# Shaping a nanobody against a Streptomyces cupin

A leucine on a target loop sits among side chains from the nanobody's CDR1 and CDR2. Nearby, a target strand runs past CDR3 and the framework. The target is a cupin domain-containing protein from Streptomyces, possibly just one domain of it.

Target sequence: MTVRKIVLPPGGTTGWHYHPGRLLVVVDQGVLTHTHADLAVETLTAGNCLVEARGAEHAHIGTNLGDTPLVLHAIYFQPSPESPLAVQVAAPVASDRLAE

Starting nanobody: QVQLVESGGGLVQPGGSLRLSCAASGFTFSNYIMNWYRQVPGQGLEWVTSIGTGGTAAYADSVKGRFTVSRDNPKSTVSLQMNSLKPEDTGVYYCMATEPGNPRDRHWGQGTQVTVSS

In silico complex, binder last:
Amino acid sequence: MTVRKIVLPPGGTTGWHYHPGRLLVVVDQGVLTHTHADLAVETLTAGNCLVEARGAEHAHIGTNLGDTPLVLHAIYFQPSPESPLAVQVAAPVASDRLAE
Amino acid sequence: QVQLVESGGGLVQPGGSLRLSCAASGFTFSNYIMNWYRQVPGQGLEWVTSIGTGGTAAYADSVKGRFTVSRDNPKSTVSLQMNSLKPEDTGVYYCMATEPGNPRDRHWGQGTQVTVSS
Repeated sequence: MTVRKIVLPPGGTTGWHYHPGRLLVVVDQGVLTHTHADLAVETLTAGNCLVEARGAEHAHIGTNLGDTPLVLHAIYFQPSPESPLAVQVAAPVASDRLAE
Repeated sequence: QVQLVESGGGLVQPGGSLRLSCAASGFTFSNYIMNWYRQVPGQGLEWVTSIGTGGTAAYADSVKGRFTVSRDNPKSTVSLQMNSLKPEDTGVYYCMATEPGNPRDRHWGQGTQVTVSS
């Protein structure tokens, strides 16, 4: 179990990534805009949390589209101590899903 | 009756500029996050930029410093100023609107073609 504090300034992003293991994200300050692999967009305010699914099919991006710092606490449940916390990727491939 | 209509695409030489516009109707524009995505034939969608309801923007690394997104809430429009265009910027550009707190309420435009070629 690994715990990290993540701070994104206004306009900051995590980049597109996925996690080998599950994680819990807690919003401490600001508003998280979280875009899922199917392009669903979710916003979470301070005091809320999100359990993120694991695996490459669950790539996502977190952005700060607010005007204050976004402060997150992430709790990573790595499948092994050697596993990376996150794997950076290009945006998800969804070429045939534009008209949803 | 929600509509998003992109315009401003075209053919431009490398190093050139284009300004895309997306006109919105049928919803309360000021409550929506606005997004630009692009798609190259045979590849998936690529996120380009998002702009929050208050005008704060985030950009993909591939376009930072070259592209600027802006919104005009009274006119219900979002614009994308694209400078220093490269061949890899070629694609169909889509605007997309999402409402905070309602992740399944997504609205797409039909797209506008941008071609960067000499």

All structures and outcomes here are computed predictions, not measurements. Numbering is sequential along each chain, not by an antibody scheme. Each trial mutates the parent sequence, meaning the best nanobody so far.

## Trial 1: Thr56Ser

Thr56 in CDR2 rests against the target's Pro10, Leu65 and Gly66, and hydrogen-bonds to the Gly66 backbone. Is serine predicted to be an improvement or a regression?

Result: A regression. Serine keeps that bond and adds one to target Asp67, but stops packing against Pro10 and Gly66. Nanobody Trp47 and Ala58 also lose contacts. Threonine's methyl group probably helps seat this region.

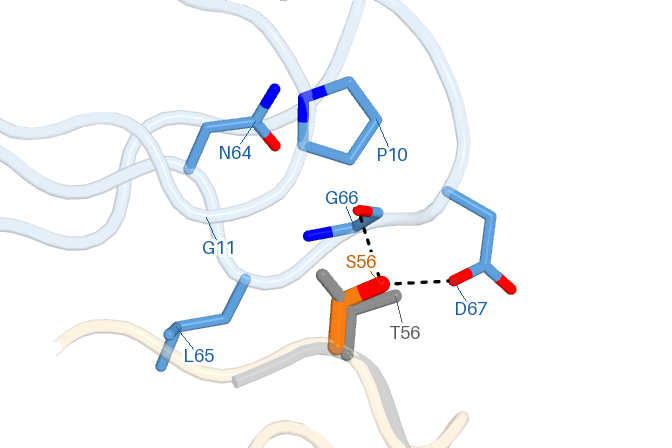
Thr56Ser near target Pro10, Leu65 and Gly66, with the old side chain gray, the new one orange and target residues blue. In every panel, a dashed line is a polar contact in that particular model; the discussion ignores those that don't recur across predictions.

## Trial 2: Thr98Phe

Thr98 in CDR3 touches Val41 on the target strand. How does phenylalanine change predicted affinity?

Result: It probably raises it, and this variant becomes the parent sequence. The ring spans target Val41 and Thr43, likely covering more nonpolar surface. New backbone hydrogen bonds link nanobody Pro100 to target Thr43 and nanobody Leu45 to target Ala94.

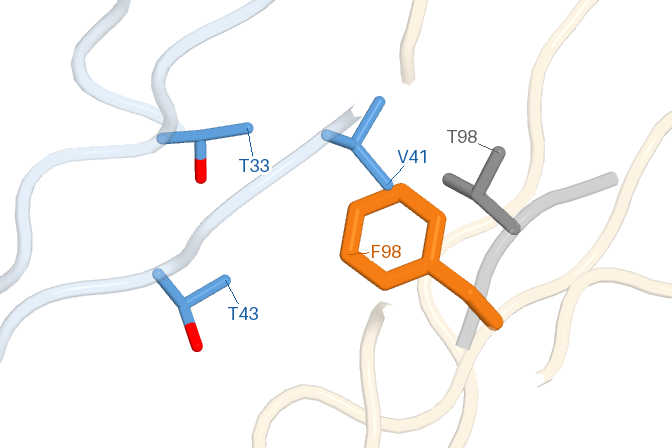
Thr98Phe beside target Thr33, Val41 and Thr43.

## Trial 3: Arg106Thr

Arg106 in CDR3 hydrogen-bonds to the backbone of target Leu39 and lies against Val41. Does threonine compromise predicted binding?

Result: Yes, severely. No reliable binding pose emerges. Threonine may be too short to reach the backbone that arginine holds.

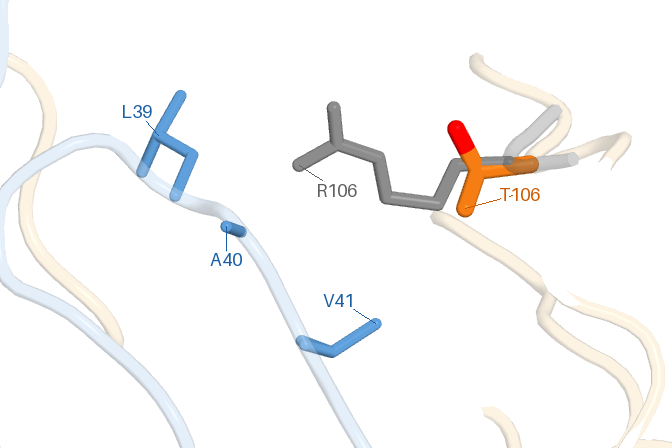
Arg106Thr, overlaid on the parent's pose, near target Leu39 and Val41.

## Trial 4: Ser50Phe

Ser50 in CDR2 sits against target Leu65. Should we expect a gain, a loss or no change from phenylalanine?

Result: A large predicted loss, with no dependable pose. An aromatic ring often suits a leucine neighbor, but here it probably lacks room.

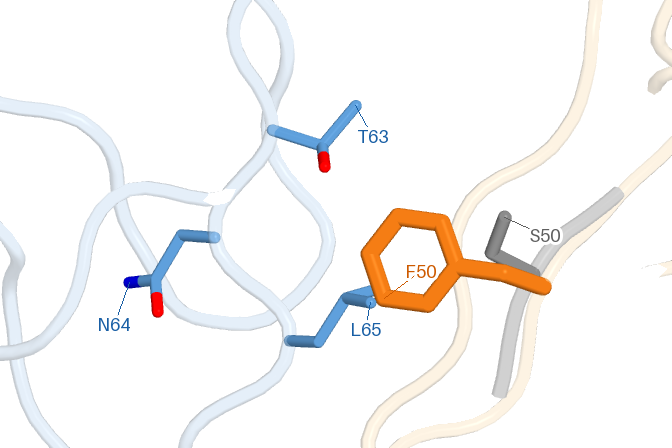
Ser50Phe, overlaid on the parent's pose, near target Thr63 and Leu65.

## Trial 5: Gly52Ala/Pro100Lys

Gly52 in CDR2 only grazes target Leu65. Pro100 in CDR3 meets target Thr43 through packing and a backbone hydrogen bond. How should this variant rank against the parent sequence?

Result: Far below it in predicted binding. Alanine makes fuller contact with Leu65, but lysine hardly reaches Thr43, and nanobody Arg106 leaves target Val41. Either mutation could be responsible.

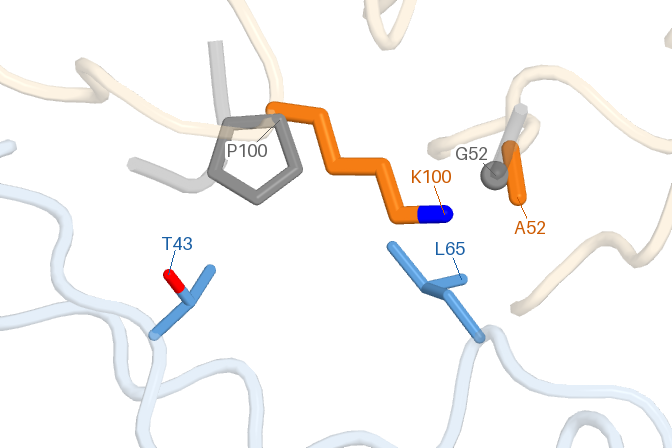
Gly52Ala/Pro100Lys with target Leu65 and Thr43.

## Trial 6: Phe98Asn

Phe98 covers target Val41 and Thr43. For modelled binding, is asparagine a step forward or back?

Result: A step back. Asparagine touches only Val41, and the backbone bond to Thr43 shifts from nanobody Pro100 to Gly101. A small polar amide seems a poor substitute for the broad ring.

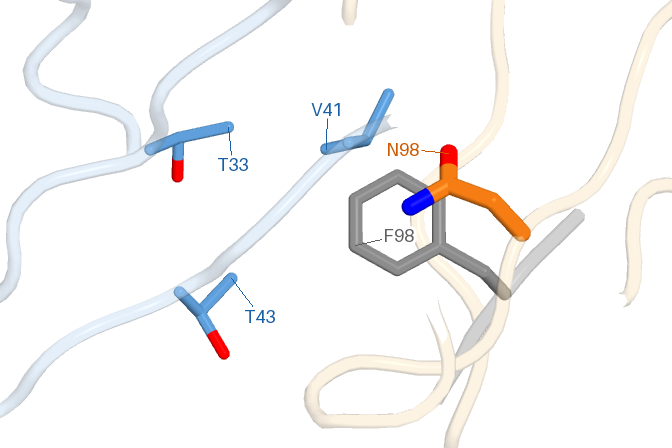
Phe98Asn beside target Val41 and Thr43.

## Trial 7: Thr56Tyr

In this parent sequence, Thr56 contacts target Pro10, Leu65 and Gly66, with hydrogen bonds to Gly66 and Asp67. What does tyrosine do to expected affinity?

Result: It probably lowers it. The ring lies against Pro10, Gly66 and Asp67, but gives up Leu65 and the hydrogen bonds. Since serine also falls short, threonine's compact, branched shape and hydroxyl appear to matter together.

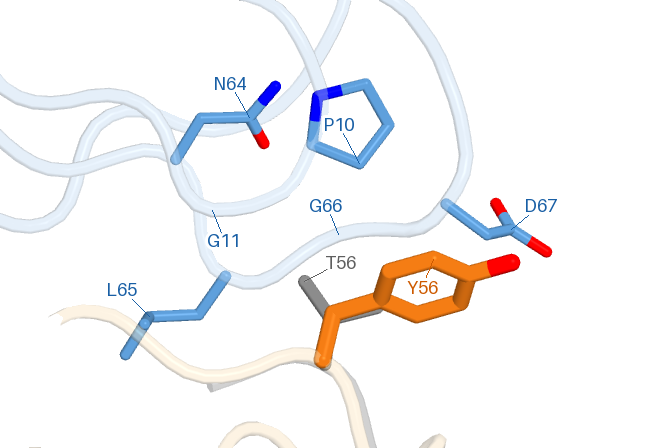
Thr56Tyr near target Pro10, Leu65, Gly66 and Asp67.

## Trial 8: Gly52Arg

Gly52 has no side chain and just brushes target Leu65. Does arginine weaken computed binding?

Result: Yes, greatly. The variant cannot be placed on the target with confidence. A long, charged side chain may crowd the target loop.

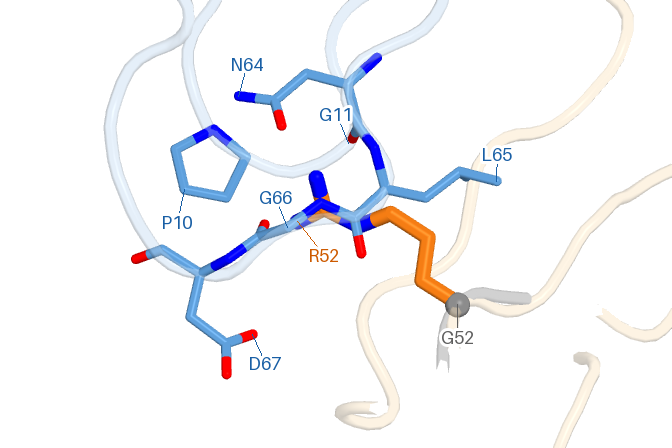
Gly52Arg, overlaid on the parent's pose, near target Leu65, Gly66 and Asp67.

## Trial 9: Gly52Val

Valine puts a compact, nonpolar group where Gly52 skims target Leu65. Is the prediction a gain, a loss or no change?

Result: A large loss, again without a trustworthy pose. Charge alone therefore cannot explain this position. Space may be tight, or CDR2 may need a backbone shape that glycine adopts most easily.

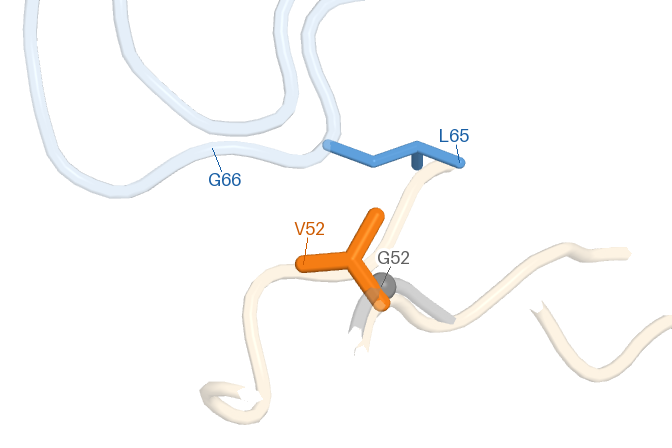
Gly52Val, overlaid on the parent's pose, near target Leu65 and Gly66.

## Trial 10: Arg106Gly

Glycine removes the side chain of Arg106, which reaches the target's Leu39 backbone and Val41. Where does the variant rank in predicted binding?

Result: Far below the parent sequence. Glycine makes no lasting contact, and nanobody Pro100 loses its bond to target Thr43. Together with the threonine result, this suggests that arginine's reach steadies CDR3 on the strand.

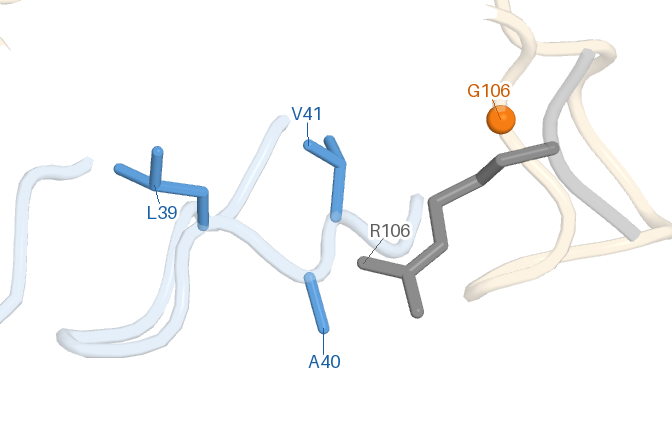
Arg106Gly beside target Leu39, Ala40 and Val41.

## Trial 11: Met96Ser/Pro100Leu

Met96 in CDR3 makes marginal contact with target Val41, while Pro100 rests on and bonds to target Thr43. Is this pair a predicted improvement or regression?

Result: An improvement, and both mutations enter the parent sequence. Ser96 has no stable target contact. Leu100 keeps the Thr43 interactions and extends to target Val31. Nanobody Pro103 now meets Thr43, and Arg104 forms a salt bridge with target Glu42, although Arg106 leaves Val41. Leucine's nonpolar reach is a plausible cause, but neither mutation is tested alone.

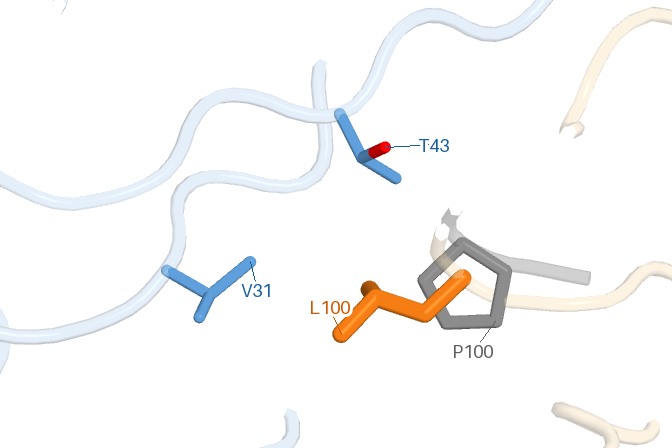
Pro100Leu beside target Val31 and Thr43.

## Trial 12: Phe98Asn

In the new parent sequence, Phe98 rests only on target Val41. How does asparagine affect predicted affinity in this setting?

Result: It probably lowers it sharply. Asparagine still touches Val41, but nanobody Pro103 no longer does, and Leu100 loses target Val31 and its bond to Thr43. The ring may support the surrounding loop as well as contacting the target.

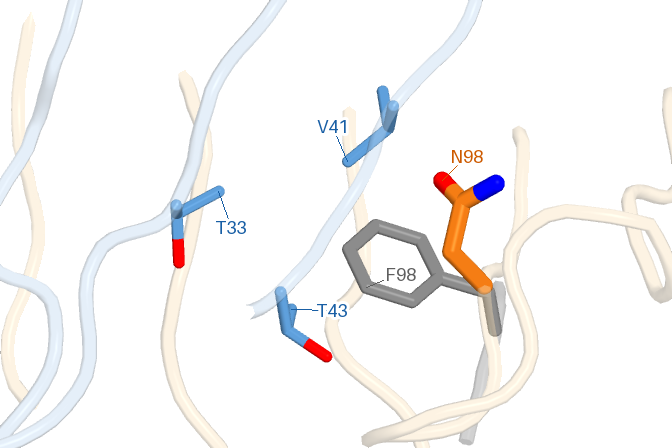
Phe98Asn near target Thr33, Val41 and Thr43.

## Trial 13: Ala58Pro

Ala58 in CDR2 lies against target Thr63. Does proline compromise modelled binding?

Result: Yes, heavily. Proline touches target Thr13, Thr63 and Leu65, but nanobody Thr56 loses Leu65 and Gly66, including its hydrogen bond. The bulkier, rigid ring probably displaces this part of CDR2, so extra local contact comes at a neighbor's expense.

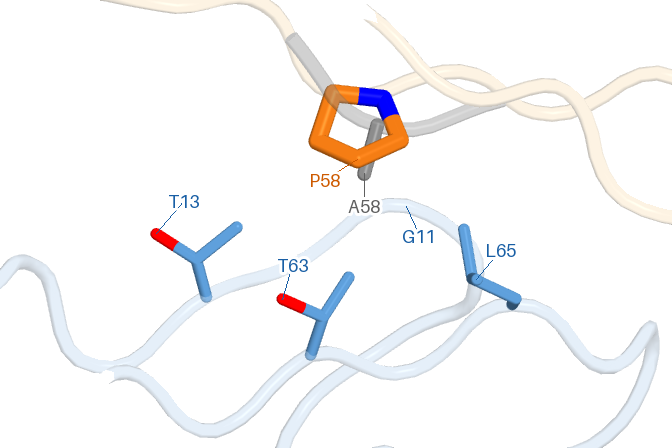
Ala58Pro among target Thr13, Thr63 and Leu65.

## Trial 14: Ala58Asp

Aspartate brings a negative charge to where Ala58 meets target Thr63. Gain, loss or no change in computed binding?

Result: A large loss, with no convincing pose. Burying a carboxylate is costly, and like proline, aspartate may be too large for a spot that fits a methyl group.

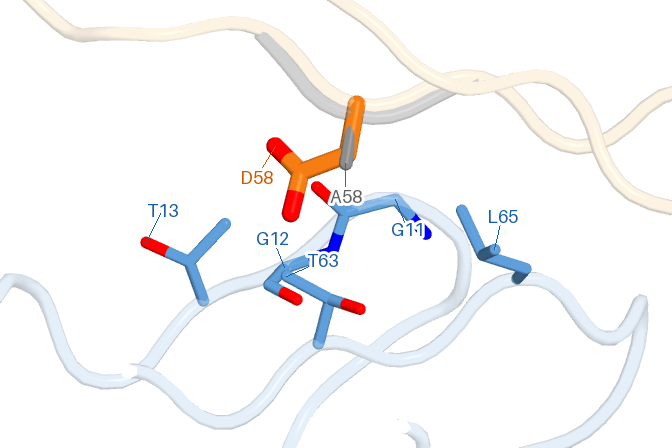
Ala58Asp, overlaid on the parent's pose, near target Thr13, Thr63 and Leu65.

## Trial 15: Pro103Val/Arg106Lys

Pro103 in CDR3 lies along target Val41, Glu42 and Thr43, and Arg106 bonds to the backbone of target Leu39. How should this variant be ranked?

Result: Below the parent sequence in predicted binding. Valine and lysine preserve those interactions, though nanobody Leu100 loses target Val31. The contacts do not show which mutation is responsible.

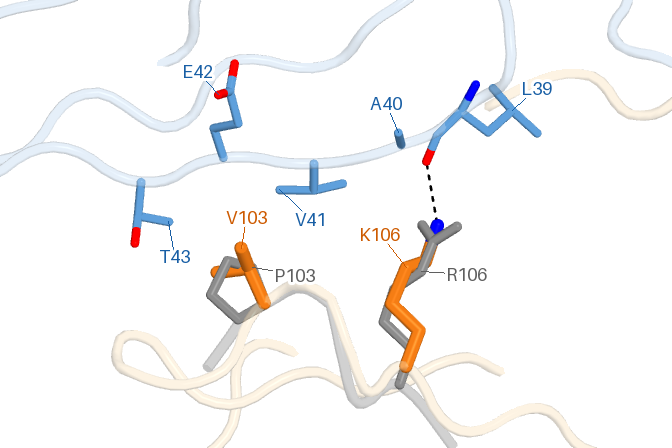
Pro103Val/Arg106Lys along the target strand from Leu39 to Thr43.

## Trial 16: Thr56Met/Arg106Asn

Thr56 contacts target Pro10, Leu65 and Gly66, bonding to the Gly66 backbone, while Arg106 bonds to that of target Leu39. Is predicted binding better or worse with this pair?

Result: Far worse, and no credible pose is found. Methionine lacks threonine's hydroxyl and asparagine lacks arginine's length, so both backbone bonds may be at risk. Their separate effects are unknown.

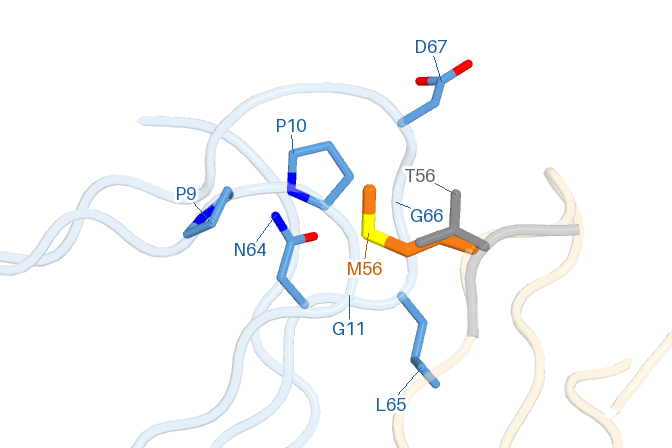
Thr56Met, overlaid on the parent's pose, near target Pro10, Leu65 and Gly66.

## What this target wants

The best design comes from trial 11 and carries Met96Ser/Thr98Phe/Pro100Leu. It is predicted to bind better than the starting nanobody, with a confidently modelled interface.

Final nanobody: QVQLVESGGGLVQPGGSLRLSCAASGFTFSNYIMNWYRQVPGQGLEWVTSIGTGGTAAYADSVKGRFTVSRDNPKSTVSLQMNSLKPEDTGVYYCSAFELGNPRDRHWGQGTQVTVSS

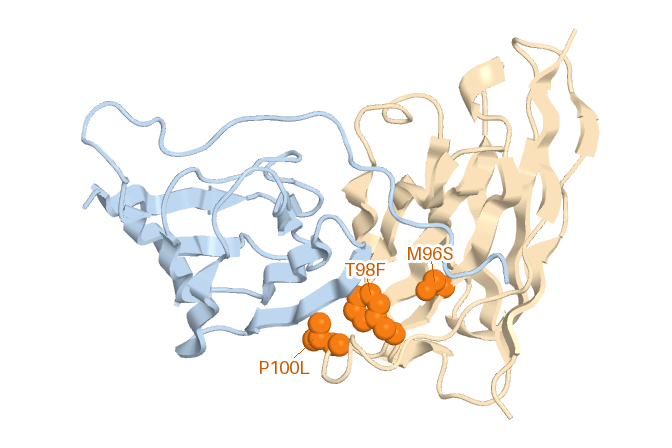
The final complex, with the target pale blue, the nanobody pale orange and the mutated side chains as orange spheres.

Along the target's strands, the predictions favor sizeable nonpolar side chains in CDR3: phenylalanine at 98 over target Val41, and leucine at 100, tested only together with Ser96, reaching target Val31 and Thr43. Nanobody Pro103 lies along the same surface, and Arg104 pairs with target Glu42. Position 106 appears to need a long hydrogen-bond donor for the target's Leu39 backbone, with arginine the best supported choice. Framework residues Tyr37, Leu45, Tyr94 and Trp108, never varied here, cover target Leu39 and Leu98.

Around target Leu65 and Thr63, where nanobody Ile33 also rests, the predictions favor keeping CDR2 compact: Ser50, Gly52, Thr56 with its backbone bond to target Gly66, and Ala58. They argue against bulk or charge in this region, a small polar residue at 98, and a short side chain at 106.